# Recognition of an adenylyltransferase by a helical minibinder

The target is a probable nicotinate-nucleotide adenylyltransferase from Brachyspira. Its site combines a hydrophobic patch formed largely by strands, several loops, and helices bearing charged side chains.

Target sequence: MKIAILGGSFDPPHLGHLILADTIQHELKCDKILFIPSKIPPHKNISGKVSDDDRINMLKLSIEDNDNFILDDYEIKNDCVSYTIKTLEYIYNNYKFEDKPILIIGADLVKDFDKWREPEKISNLSNIVVLNRDDNKNLISDNIEKYNIKTIIAPRIDISSSLIRERIKNNGAFRYFLKDKVYNYIKENNLYL

Starting binder, 90 residues: GYEDMPPDELFDETQRKIRRAERRMDRLEDLLARGSLSPAQAARAERLASELTSAYSFLYDARQWGGMAKFPDIFEEINDELEALEREIQ

Structure prediction before any mutation:
């Protein structure tokens, strides 16, 4: 079994996340994509807030029709800061796989990868893949060869959770930026107002 | 500057500013619950809570995709506004 790890806030999850996950699964021939939502501290008495449970529910609704997309809420349940090496250690203790997990990172992070906590251990425990959202292949860093980093060129999709949140706040259209059940969940629970 | 800081250290530094903002928000939420804020102060507290939550979401997304160097300044600005509101209340 080959696993890829996709982290983020998912606040809300949107079609950009799903298109990326699908692209990764096909290009790298992954069996499972692990969606790992980050813990966001709640504000207990402020109306209109979006809880960790809301984000978990919306993510479940986003991926429910694909058996290869798995939600793992360990960061939320353990209430801890998760560094990349700790996430990999968690994956090795809780999943069975034949190939090293795929770790997806943004292009901006490559040049400083050697300064991460335990970068050699990360590169030994995972297949590091850089997502380049532009067609520009001018990403240059000694770290690419040093840590055997692979590059994927993916479609540029200008959808973000922050764009969706701003549209909702301003009573703008957002229906087709995310799955229909997530749209209904947001409307029914008055999220992001 | 923050542009030269390793991503994990930058995240740790940003997390310290976040914890400070959370403590300030907790105090404001207690005052709100006790009815100790004017309507204008309550609205300002709610706006700052929303800004803080949005900034968390941006930070965690940036950790995956880059652009984290601006976040210590973003959270410091939020902290400055929270502090100003606290001083106004006292």

The binder meets the site mainly through its first two helices. Every structure and outcome here is computed, and none is measured. Each variant is compared with the baseline, the best design up to that point.

## S to Y at position 57, F to H at position 58

In binder helix 2, S57 hydrogen-bonds to target D11, and F58 rests on target S162. The predicted effect of mutating both is a reduction in binding. The variant has no reliable placement, and neither mutation can be blamed alone. Both are dropped.

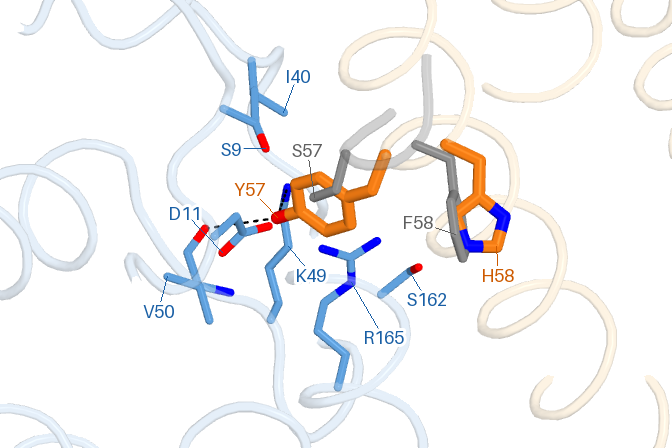
Mutations at binder positions 57 (S to Y) and 58 (F to H) near target D11, S162 and R165, with old side chains gray, new ones orange and target residues blue. Throughout, dashed lines are the polar contacts of just the one model drawn; the text counts only contacts that most of the models share.

## D to N at position 8

Binder D8, in helix 1, touches target Y83 and R117 and hydrogen-bonds to the latter's backbone. The modelled outcome of N here is a loss, with uncertain geometry. Size hardly changes, so negative charge near the arginine probably matters. D8 stays.

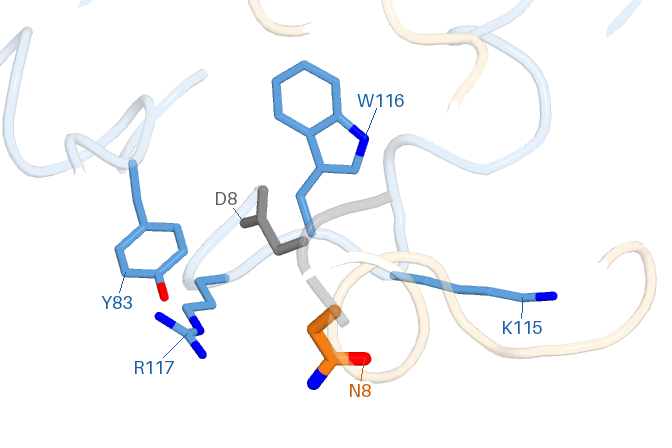
D to N at binder position 8, overlaid on the earlier pose beside target Y83 and R117.

## D to Y at position 12

One turn along, binder D12 hydrogen-bonds to target Y83 and forms a salt bridge with target R117. The Y variant is predicted to bind more weakly than the baseline. Its contacts are unresolved, but a bulky neutral ring could not preserve the ion pair. D12 stays.

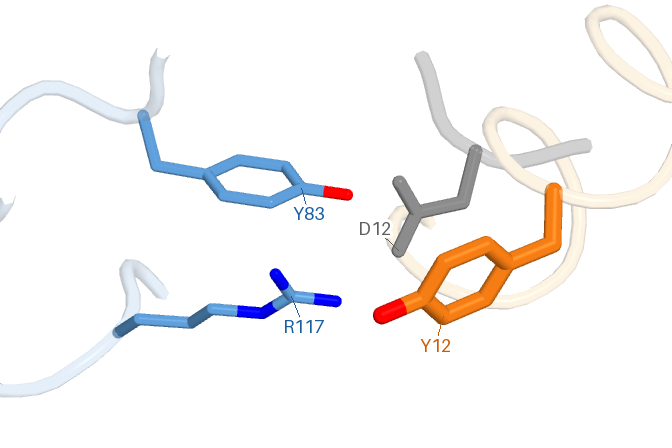
D to Y at binder position 12, overlaid on the earlier pose beside target Y83 and R117.

## Q to M at position 15, E to D at position 29

In binder helix 1, Q15 has no persistent partner, while E29 lies against target H43 and I46. The predicted verdict on this pair is neutral. M15 reaches target V81 and D29 hydrogen-bonds to target N45, but binder Y60 leaves target I40. The changes may offset each other, and the baseline stands.

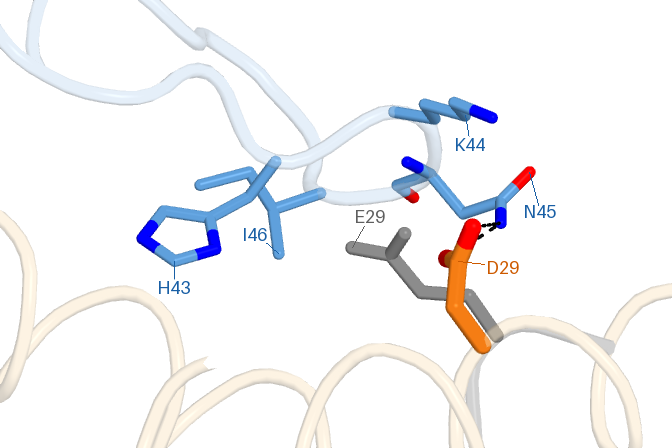
E to D at binder position 29, with target H43, N45 and I46.

## R to M at position 63, W to E at position 65

In binder helix 2, R63 hydrogen-bonds to the backbone of target S82, and W65 nestles among target L6, L20, I104 and L131. Given both mutations, binding is expected to diminish. No dependable pose emerges. Placing a carboxylate among hydrophobic residues is plausibly costly, though losing the arginine may contribute. Neither is kept.

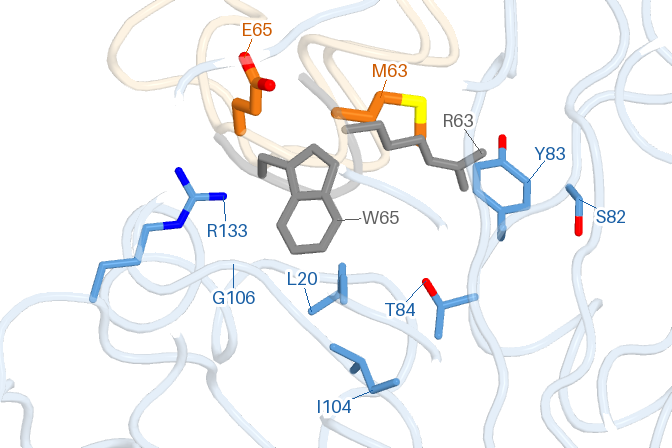
Mutations at binder positions 63 (R to M) and 65 (W to E), with target L20, S82 and I104.

## M to Q at position 25, E to D at position 29

Binder M25 and E29 both lean on target H43 from helix 1. With Q and D in their places, predicted binding goes down, and the arrangement is unclear. Since D29 is tolerated alongside M15, suspicion falls on the polar Q25, without proof. The baseline stands.

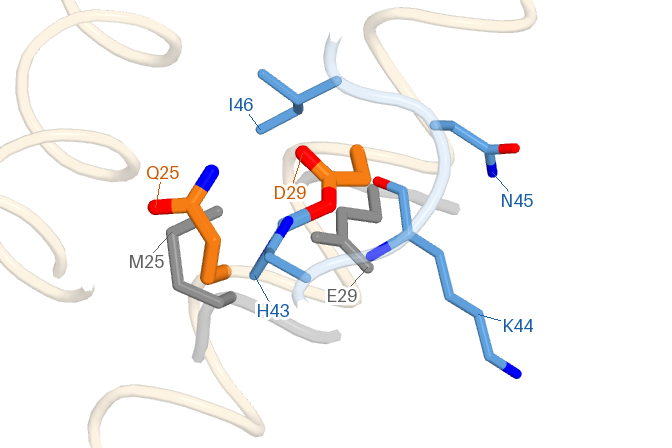
Mutations at binder positions 25 (M to Q) and 29 (E to D), with target H43 and I46.

## F to L at position 58, D to I at position 61

Binder F58 touches target S162, while D61, also in helix 2, hydrogen-bonds to the backbone and side chain of target S9. The computed effect of the pair is reduced binding, without a trustworthy pose. An isoleucine side chain cannot make those bonds, which is one possible cause. Both mutations are discarded.

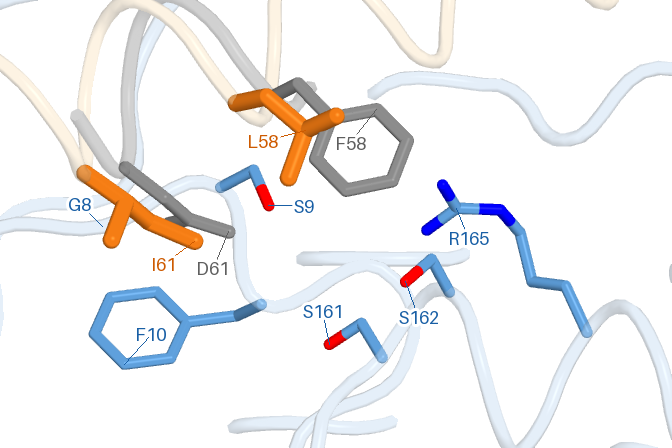
Mutations at binder positions 58 (F to L) and 61 (D to I), with target S9 and S162.

## Y to F at position 56

Binder Y56, in helix 2, lies against target I40 and P41. The predicted outcome of removing its hydroxyl is a loss. The variant cannot be placed with confidence, and the original contacts do not explain the hydroxyl's value. Y56 stays.

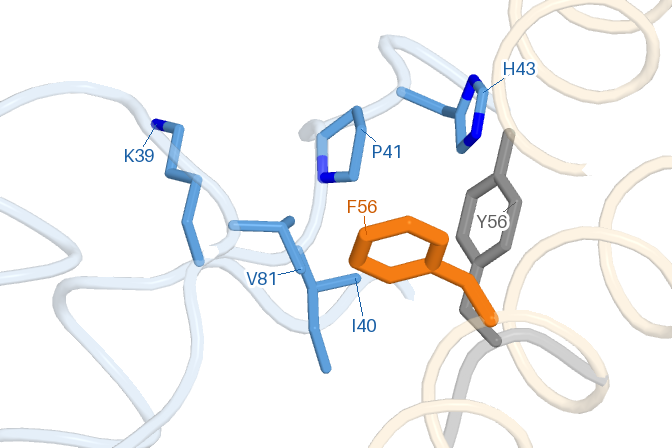
Y to F at binder position 56, with target I40, P41 and H43.

## F to D at position 58

Binder F58 sets a nonpolar ring against target S162. The D variant is predicted to bind far more strongly than the baseline. D58 forms a salt bridge with target R165, and binder S54 gains a backbone hydrogen bond with that arginine. An acid apparently suits this polar, positive surface much better than a ring does. This variant becomes the baseline.

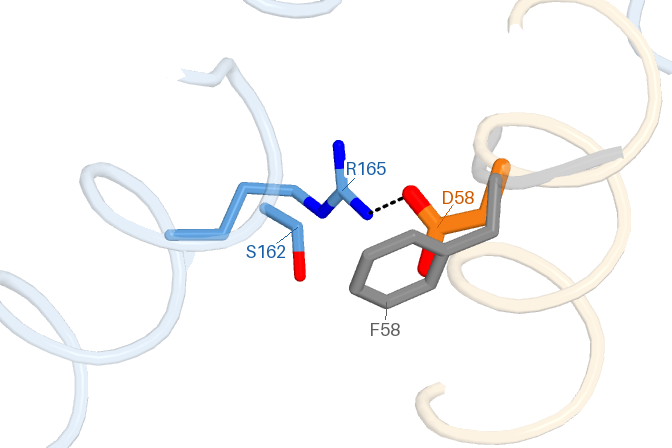
F to D at binder position 58, with target S162 and R165.

## I to F at position 18, E to D at position 29

In binder helix 1, I18 has no lasting target contact, while E29 now hydrogen-bonds to target H43 and still touches target I46. The computed verdict on the pair is a gain. D29 shifts to target N45, and F18 finds no regular partner. These contacts neither explain the gain nor assign it to one mutation. Both are carried forward.

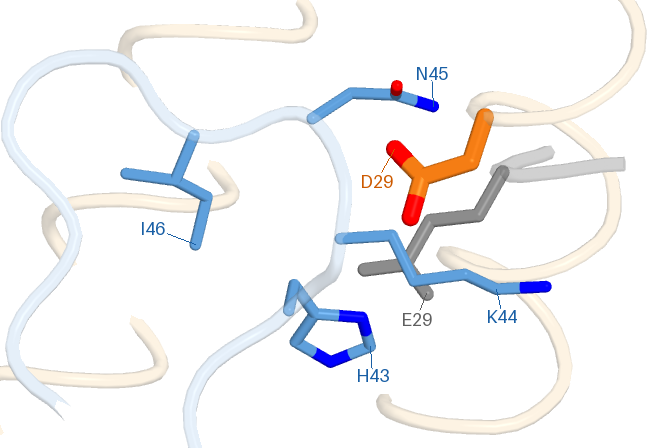
E to D at binder position 29, beside target H43, N45 and I46.

## D to L at position 58

Binder D58 now hydrogen-bonds to target S162 as well as pairing with target R165. Given L here, binding is expected to diminish sharply. Leucine merely rests on the serine. As the two side chains are similar in shape, the carboxylate seems to be what counts. D58 stays.

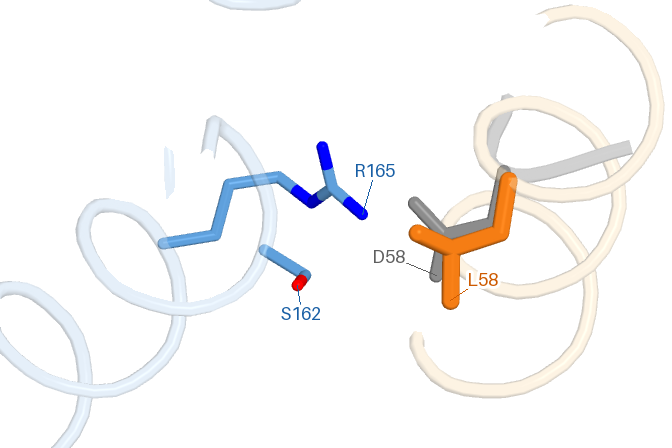
D to L at binder position 58, with target S162 and R165.

## D to K at position 29, S to E at position 57

Binder D29 touches target N45, and binder S57 hydrogen-bonds to target S9 and D11. With both mutated, predicted binding falls steeply. K29 still engages target N45. E57 pairs with target R165 but approaches the negative target D11, while binder D12 and M25 lose contacts. Repulsion between the acids is a likely cause, though it is not isolated. Neither mutation is kept.

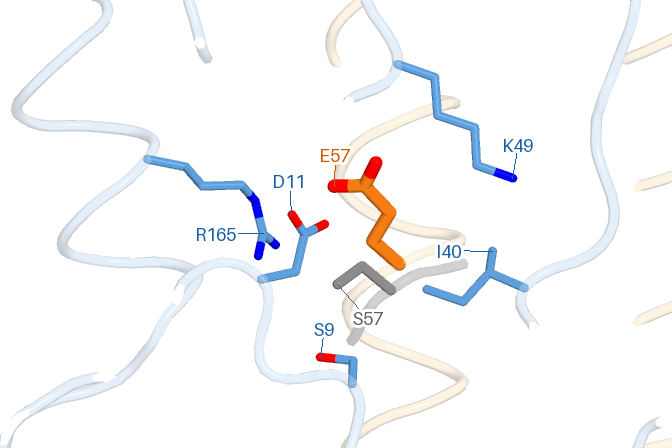
S to E at binder position 57, with target S9, D11 and R165.

## S to D at position 54

Binder S54, in helix 2, hydrogen-bonds to target R165. The predicted effect of D here is neutral. It forms salt bridges with target R165 and K169, but binder D58 loses its bond to target S162, and binder D29 leaves target N45. The new interactions may simply replace old ones. S54 stays.

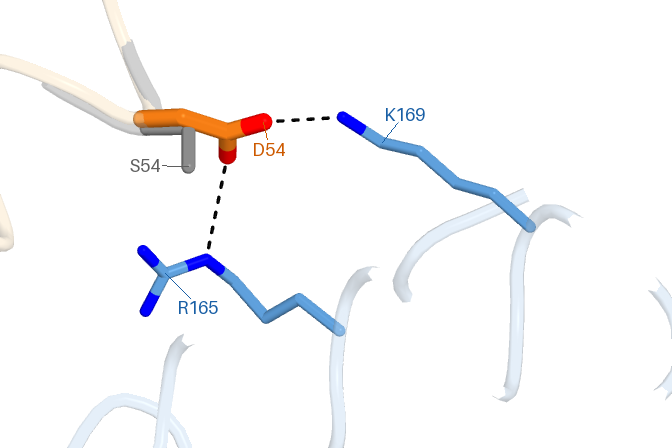
S to D at binder position 54, with target R165 and K169.

## P to Y at position 7, D to N at position 61

Binder P7 opens helix 1 against target K115 and W116, and binder D61 bonds to target S9. The modelled outcome of the pair is a loss. Y7 lies on target L109 instead, N61 keeps the serine bonds, and binder D58 loses its bond to target S162. Either altered packing or lost charge could be responsible. The baseline stands.

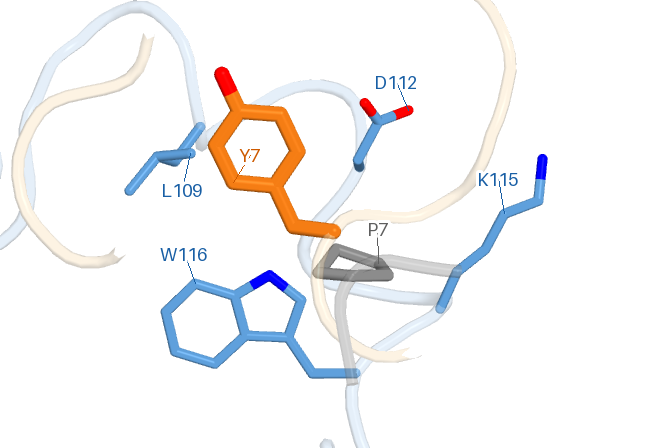
P to Y at binder position 7, with target L109, K115 and W116.

## D to S at position 26

Binder D26, in helix 1, only grazes target H43. The S variant is predicted to bind about as well as the baseline. Its contact is equally faint, suggesting that little depends on it here. D26 stays.

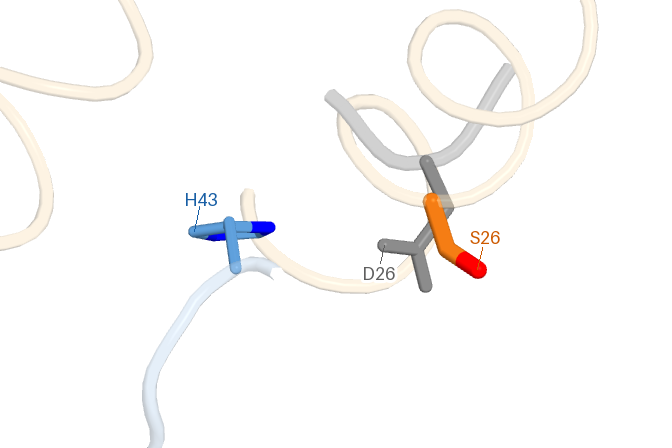
D to S at binder position 26, with target H43.

## D to E at position 4

Binder D4, in the opening loop, brushes target K115. The predicted verdict on E is neutral. The longer acid keeps both the charge and the marginal contact, which probably explains the indifference. D4 stays.

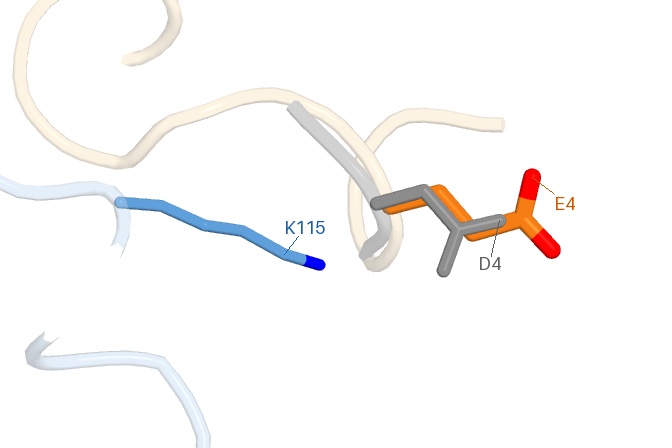
D to E at binder position 4, with target K115.

## E to N at position 22

Binder E22, in helix 1, now rests against target H43. Given N here, binding is expected to be essentially unaltered. N22 hydrogen-bonds to the histidine, and binder D29 to the backbone of target K44. Such bonds may only repay the cost of displacing water. E22 stays.

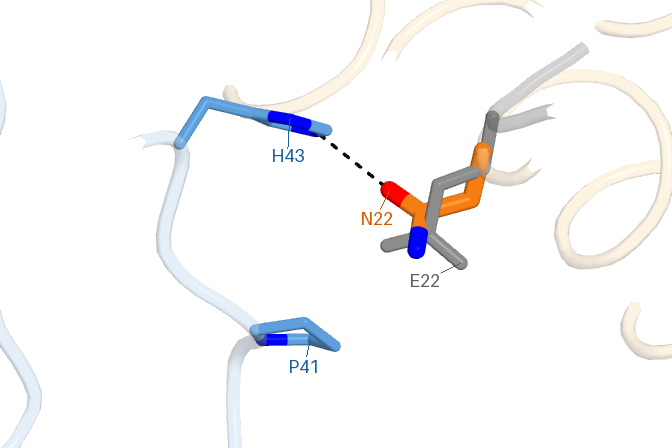
E to N at binder position 22, with target P41 and H43.

## M to Y at position 25, S to W at position 50

Binder M25 touches target H43, while S50, in helix 2, scarcely reaches target I46 and K169. With both made aromatic, predicted binding goes up. Y25 meets target I46, and W50 spreads across target R165, E166 and K169. Binder F18 and D26 gain target H43 and N45 respectively, although binder D12 loses its bonds to target Y83 and R117. Broader packing probably outweighs that loss, but neither ring can be credited alone. Both are kept.

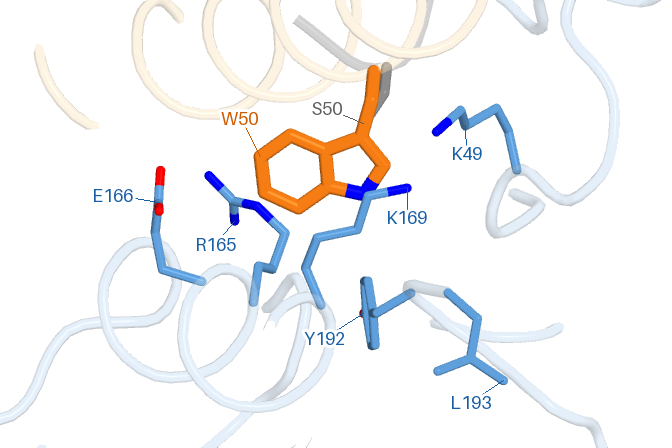
S to W at binder position 50, with target R165, E166 and K169.

## The resulting design

The best design overall carries F18, Y25, D29, W50 and D58, and is predicted to bind far better than the start, with a confidently modelled interface.

Final sequence: GYEDMPPDELFDETQRKFRRAERRYDRLDDLLARGSLSPAQAARAERLAWELTSAYSDLYDARQWGGMAKFPDIFEEINDELEALEREIQ

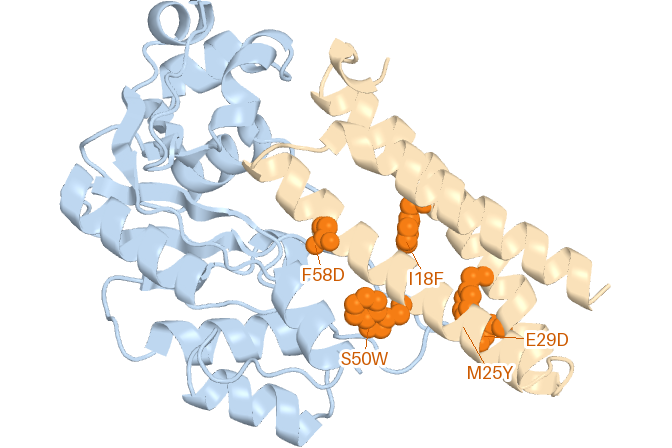
The whole final complex, with the target pale blue, the binder pale orange and side chains that differ from the start as orange spheres.

## What this target wants from a binder

The predictions most clearly favor a short acid at binder position 58, facing target S162 and R165. Single mutations also support D8 near target R117 and Y56 against target I40 and P41. Binder D12 is preferred to Y, although its polar contacts are absent from the final complex.

Paired mutations give less certain support to binder S57 beside target D11, D61 at target S9, P7 against target W116, and W65 in the hydrophobic patch. They also favor aromatic residues at binder positions 18 and 25, with D29, along the target loop from H43 to I46, and W50 across the helix bearing target R165.

The predictions disfavor nonpolar side chains at binder position 58 and loss of charge at position 8, and probably a bulky or acidic residue at 57 or an acid at 65. Extra salt bridges or hydrogen bonds do not by themselves ensure better predicted binding.